Biochemist: The target is a DUF2591 domain-containing protein from Burkholderiaceae, with this sequence: MKVSELQGAQLDYWVGRAAGWHPTILGGRCMQGRETSHEWIEYEPWSPSTDWAIGGRVIERERISINLYGYGREWGAWTRGSCYETDAPDGTGATPLIAAMRAYVASKFGWKVES

The starting design is a 78-residue minibinder: GPPTIEVSEDLKLVTVDVPKLEIVIRFDYDDDADPDKVDGVTIRIPKKTPRPFTEDQRAELDRYLVLGYEAHKAAARQ

Where does it sit?

Structural biologist: Its fourth strand pairs with the target strand spanning Glu39 to Tyr43, while its helix lies over target His22, Thr24 and Leu26. All the structures and binding effects here are computed, not measured in a laboratory.

Biochemist: Is predicted binding lower or higher after L61A?

Structural biologist: Much higher, making this mutant the incumbent, our best so far. Neither side chain at this helix position steadily touches the target, so the effect looks indirect. The pose shifts: binder Val41 leaves target Tyr43, binder Val38 gains target Leu26 and Arg29, and binder Asp39 forms a salt bridge with that arginine.

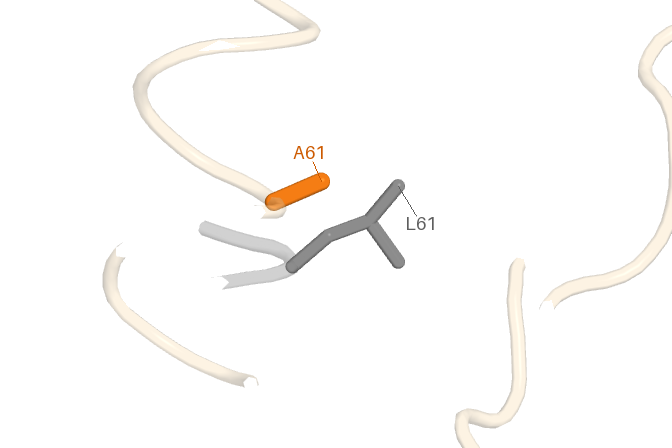
L61A, with the old side chain gray and the new orange; target residues, blue in close-ups, are too distant to appear. Only one of the repeated predictions is pictured each time, with dashes for its possible hydrogen bonds; the description keeps to bonds found in a majority of the models.

Biochemist: How do you rate I45V with V66E?

Structural biologist: Neutral, most likely, so the incumbent stays. In the binder's strand, Val45 keeps the backbone hydrogen bond to target Ile41 and the packing against target Tyr43. In its helix, Glu66 rests on target Leu26 as valine does.

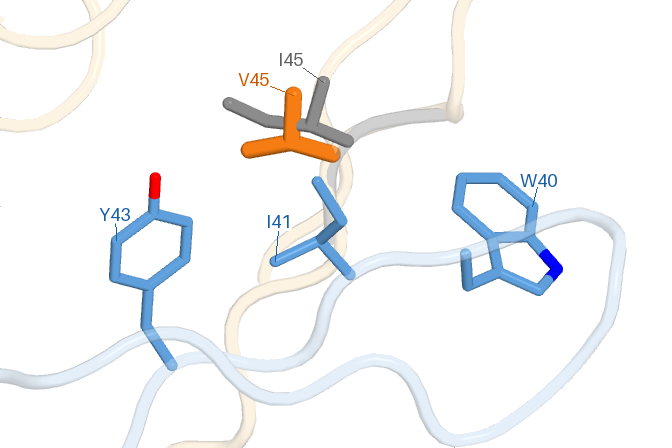
I45V beside target Trp40, Ile41 and Tyr43.

Biochemist: Does V38Q with K47T weaken or strengthen the association?

Structural biologist: It weakens it greatly in the prediction. The binder's loop residue 38 loses target Arg29, and its strand residue 47, now uncharged, loses a salt bridge to target Glu35. Either loss could matter.

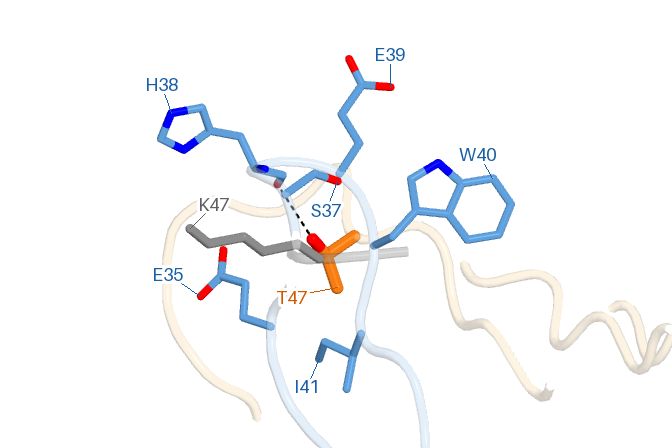
K47T with target Glu35, Ser37, His38, Glu39, Trp40 and Ile41.

Biochemist: Claim: the P46Y mutant binds better than the incumbent. Agree or disagree?

Structural biologist: Agree, it is predicted to bind better, and it takes over. Both residues at this strand position lie against target Trp40, but an aromatic ring may suit the indole better. The binder's following loop also gains contacts with target His38 and Glu39.

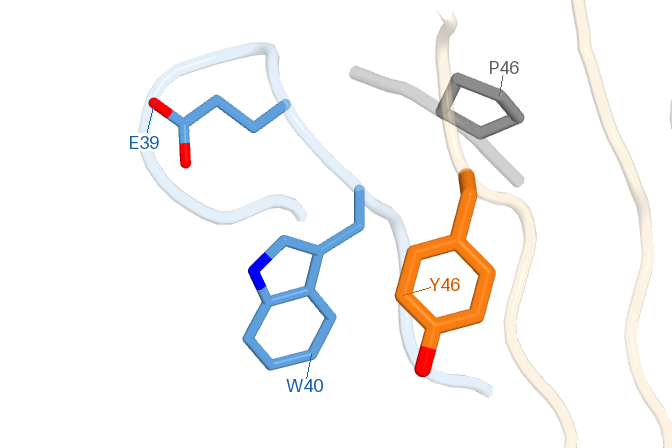
P46Y next to target Glu39 and Trp40.

Biochemist: Is modelled binding lower or higher after I45K?

Structural biologist: Lower. Binder Ile45 pairs with target Ile41 and touches target Tyr43, whereas lysine moves to target His38 and Glu39. The strand slips back toward its starting alignment, perhaps because a charge fits poorly on that nonpolar patch.

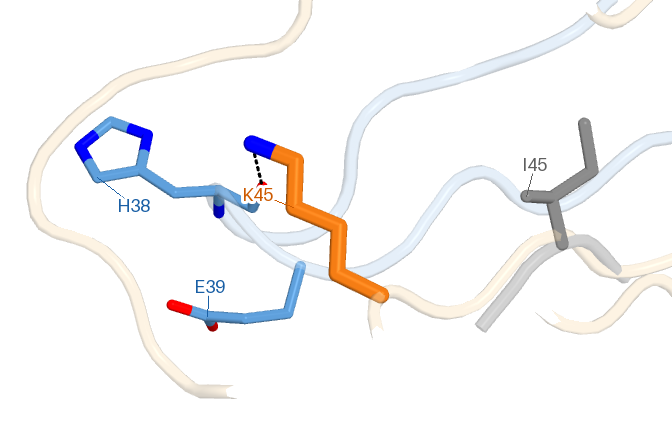
I45K near target His38 and Glu39, with the old binder overlaid on the new pose.

Biochemist: Rate R44K with R51V for binding.

Structural biologist: Harmful, the prediction suggests. On the binder's strand, Lys44 still touches target Trp40 and Glu42 but lacks arginine's salt bridge to the latter. In its loop, Val51 loses the backbone hydrogen bond to target His38, and neighboring contacts go too. I can't divide the blame.

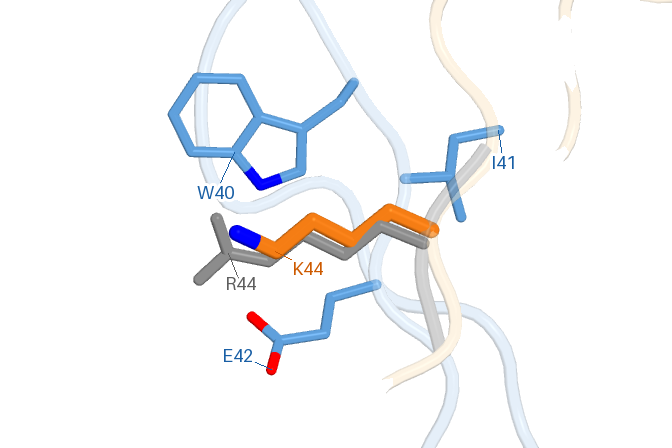
R44K alongside target Trp40, Ile41 and Glu42.

Biochemist: Does V66T with Y69H weaken or strengthen the association?

Structural biologist: It is predicted to weaken it sharply. In the binder's helix, Thr66 loses target Leu26, while His69 keeps that leucine but trades target Gly27 for a hydrogen bond to the backbone of target Ile25. Binder Val38 loses its packing too. Poorer hydrophobic cover around the leucine may be responsible.

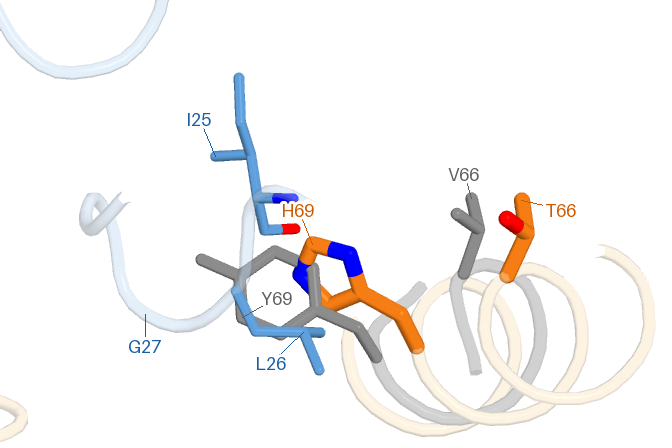
Y69H and V66T near target Ile25, Leu26 and Gly27, with the old binder overlaid on the new pose.

Biochemist: Claim: D39Y with D62P binds better than the incumbent. Agree or disagree?

Structural biologist: Agree, computed binding improves, and both substitutions carry forward. The binder's loop residue 39 gives up its salt bridge to target Arg29, leaving no steady contact. Its helix residue 62 exchanges a hydrogen bond to target Tyr43 for packing against target His22, Thr24 and Tyr43. Binder Phe53 and Arg58 also reach target Glu35. Proline's compact ring may fit well here, though neither substitution is tested alone.

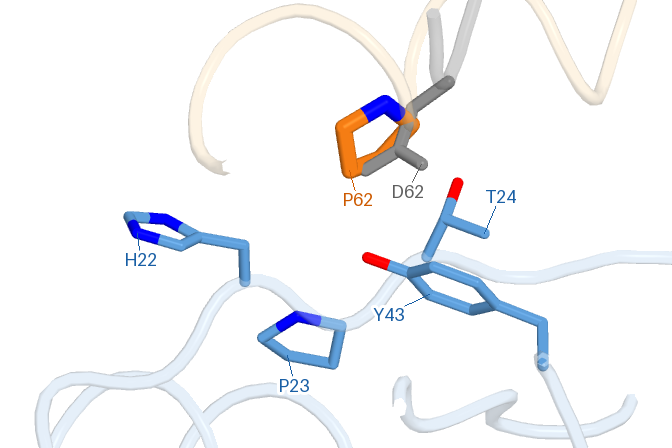
D62P among target His22, Pro23, Thr24 and Tyr43.

Biochemist: Is expected binding lower or higher after E55Q with P62W?

Structural biologist: Lower. Binder Glu55 hydrogen-bonds to target His22, which glutamine only grazes. Binder Trp62 keeps target His22 and Thr24 but loses Tyr43. The missing bond, the added bulk or both could explain it.

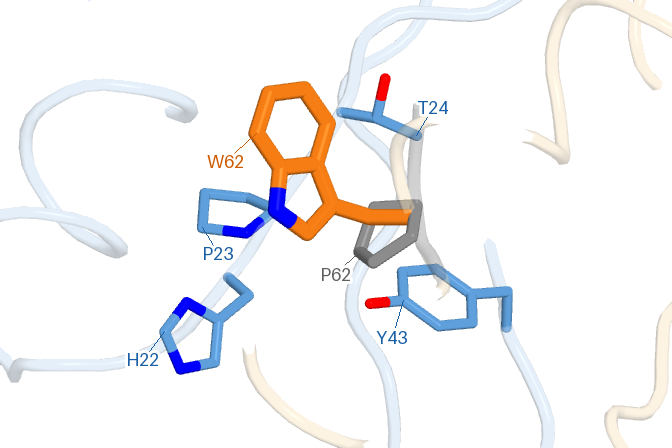
P62W with target His22, Pro23, Thr24 and Tyr43.

Biochemist: How do you rate R58K?

Structural biologist: Probably neutral, so it isn't kept. Either residue forms a salt bridge from the binder's helix to target Glu35, suggesting that a positive charge suffices here.

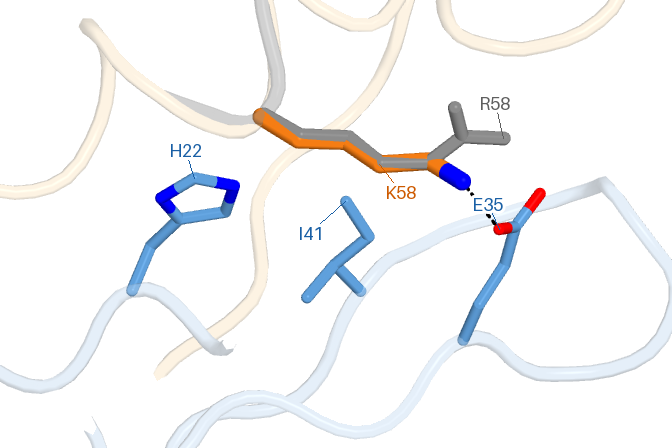
R58K near target His22, Glu35 and Ile41.

Biochemist: Does P62L weaken or strengthen the association?

Structural biologist: It weakens it in the model. Leucine touches the same target residues as proline, so those contacts don't explain it. Elsewhere, binder Ile45 stops packing against target Ile41, and binder Phe53 loses target Glu35 and Trp40. A larger side chain may change how the binder sits.

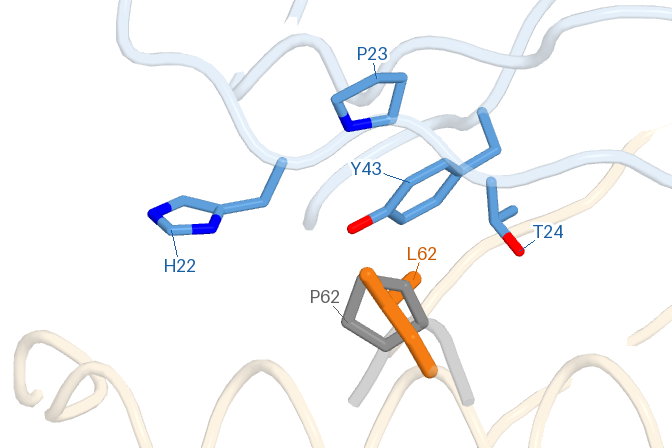
P62L beside target His22, Pro23, Thr24 and Tyr43.

Biochemist: Claim: the I45D mutant binds better than the incumbent. Agree or disagree?

Structural biologist: Disagree; it is predicted to bind far worse. Aspartate loses the backbone bond to target Ile41 and the packing against target Ile41 and Tyr43, merely brushing target Glu39. As with lysine, the strand pairing slips, plausibly because burying a charge is costly.

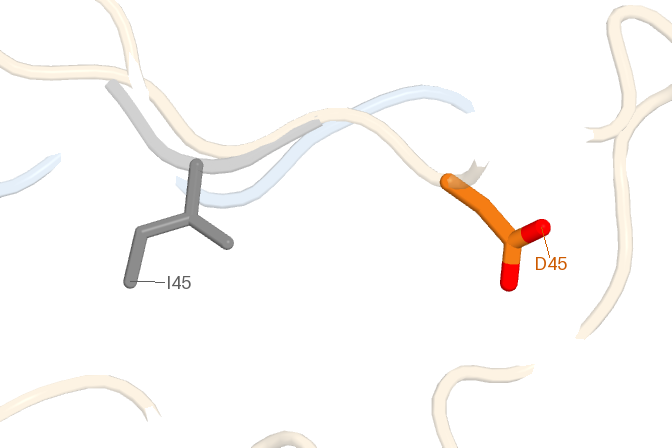
I45D, with the old binder overlaid on the new pose and no target residue near enough to draw.

Biochemist: Is predicted binding lower or higher after V66N?

Structural biologist: Neither; essentially the same, so valine stays. Asparagine still touches target Leu26 and adds a hydrogen bond to the backbone of target Ile25. That bond may only repay the cost of taking the amide out of water.

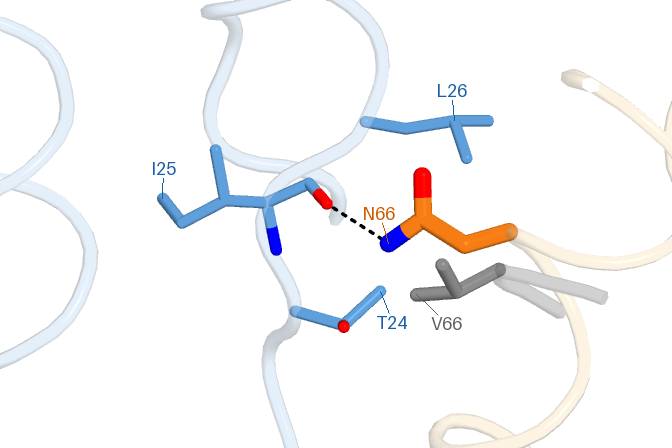
V66N next to target Thr24, Ile25 and Leu26.

Biochemist: Rate V18L.

Structural biologist: Neutral, most likely, and the incumbent stands. This position is on the binder's second strand, where neither side chain makes lasting contact with the target.

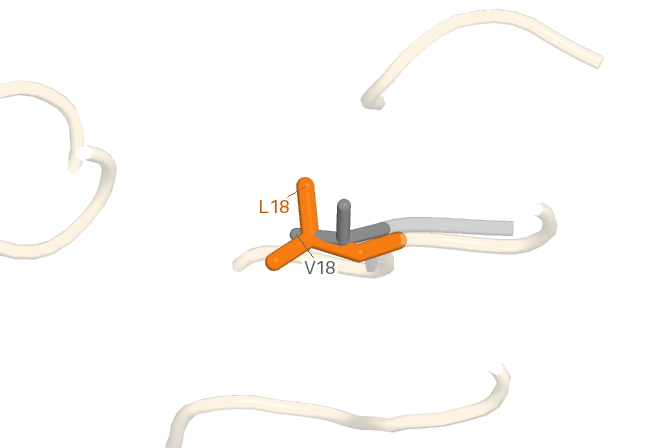
V18L, with no target residue close enough to show.

Biochemist: Does I43Y weaken or strengthen the association?

Structural biologist: Neither, as computed, so isoleucine remains. The binder's new tyrosine lies against target Leu26 and Met31 instead of target Tyr43, yet keeps the backbone bond to that residue. Strand pairing may matter more here than side-chain shape.

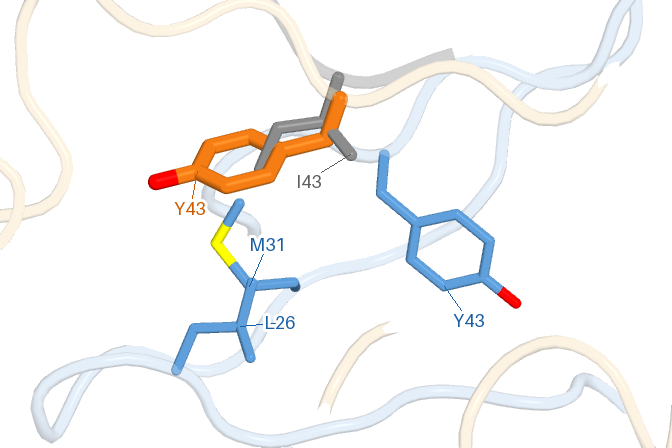
Binder I43Y with target Leu26, Met31 and Tyr43.

Biochemist: Claim: I45V alone binds better than the incumbent. Agree or disagree?

Structural biologist: Disagree; predicted binding is about equal, and it isn't adopted. Valine loses packing against target Ile41 but preserves the backbone bond to it and the contact with target Tyr43. A smaller branched hydrophobic residue seems sufficient.

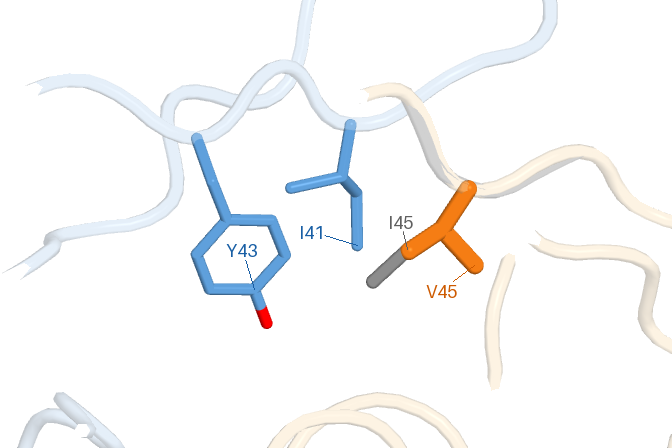
I45V near target Ile41 and Tyr43.

Biochemist: Is modelled binding lower or higher after V38R with P62Y?

Structural biologist: Lower. Binder residue 38 exchanges its packing against target Leu26 and Met31 for a backbone hydrogen bond with target Arg29, and binder Tyr62 loses target Thr24. This fits the other large replacements for proline, though either substitution could be responsible.

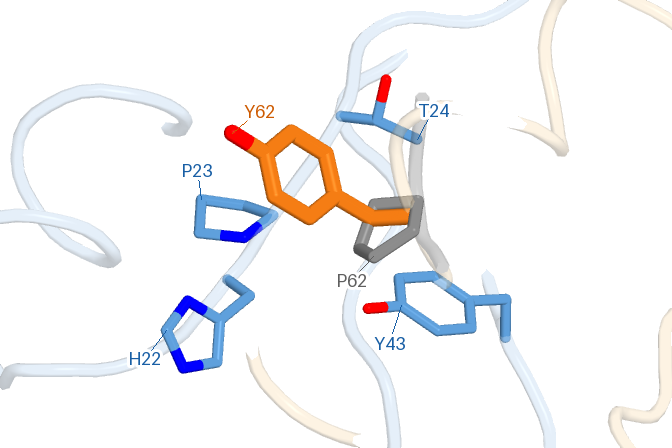
P62Y among target His22, Pro23, Thr24 and Tyr43.

Biochemist: Which design is best overall?

Structural biologist: The mutant carrying L61A, P46Y, D39Y and D62P, which has a confidently modelled interface and is predicted to bind far better than the start: GPPTIEVSEDLKLVTVDVPKLEIVIRFDYDDDADPDKVYGVTIRIYKKTPRPFTEDQRAEAPRYLVLGYEAHKAAARQ

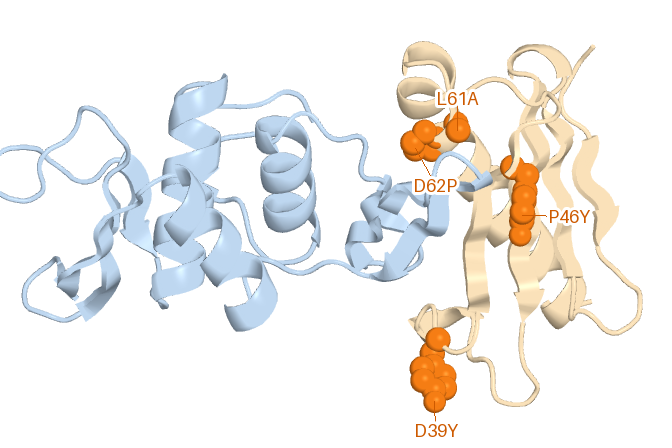
The final complex, with the target pale blue, the binder pale orange and side chains that differ from the start as orange spheres.

Biochemist: What does this target want from a binder?

Structural biologist: The predictions favor a strand that pairs binder residues 43 and 45 with target Tyr43 and Ile41. Along that binder strand, they favor isoleucine or tyrosine at 43, isoleucine or valine at 45, and tyrosine at 46 against target Trp40. Binder Arg44 supplies a salt bridge to target Glu42, and arginine or lysine at binder 58 meets target Glu35.

In the binder's helix, they favor alanine over leucine at 61 and compact proline at 62, with Glu55 bonding to target His22. Binder Val38, Leu65 and Tyr69 cover target Leu26, and binder Phe53 covers target Trp40 and Ile41, while binder position 66 tolerates glutamate or asparagine.

They argue against a charge at binder 45 or a larger residue at 62. More polar replacements at binder 38 and 69 also look risky, although that evidence comes only from paired substitutions.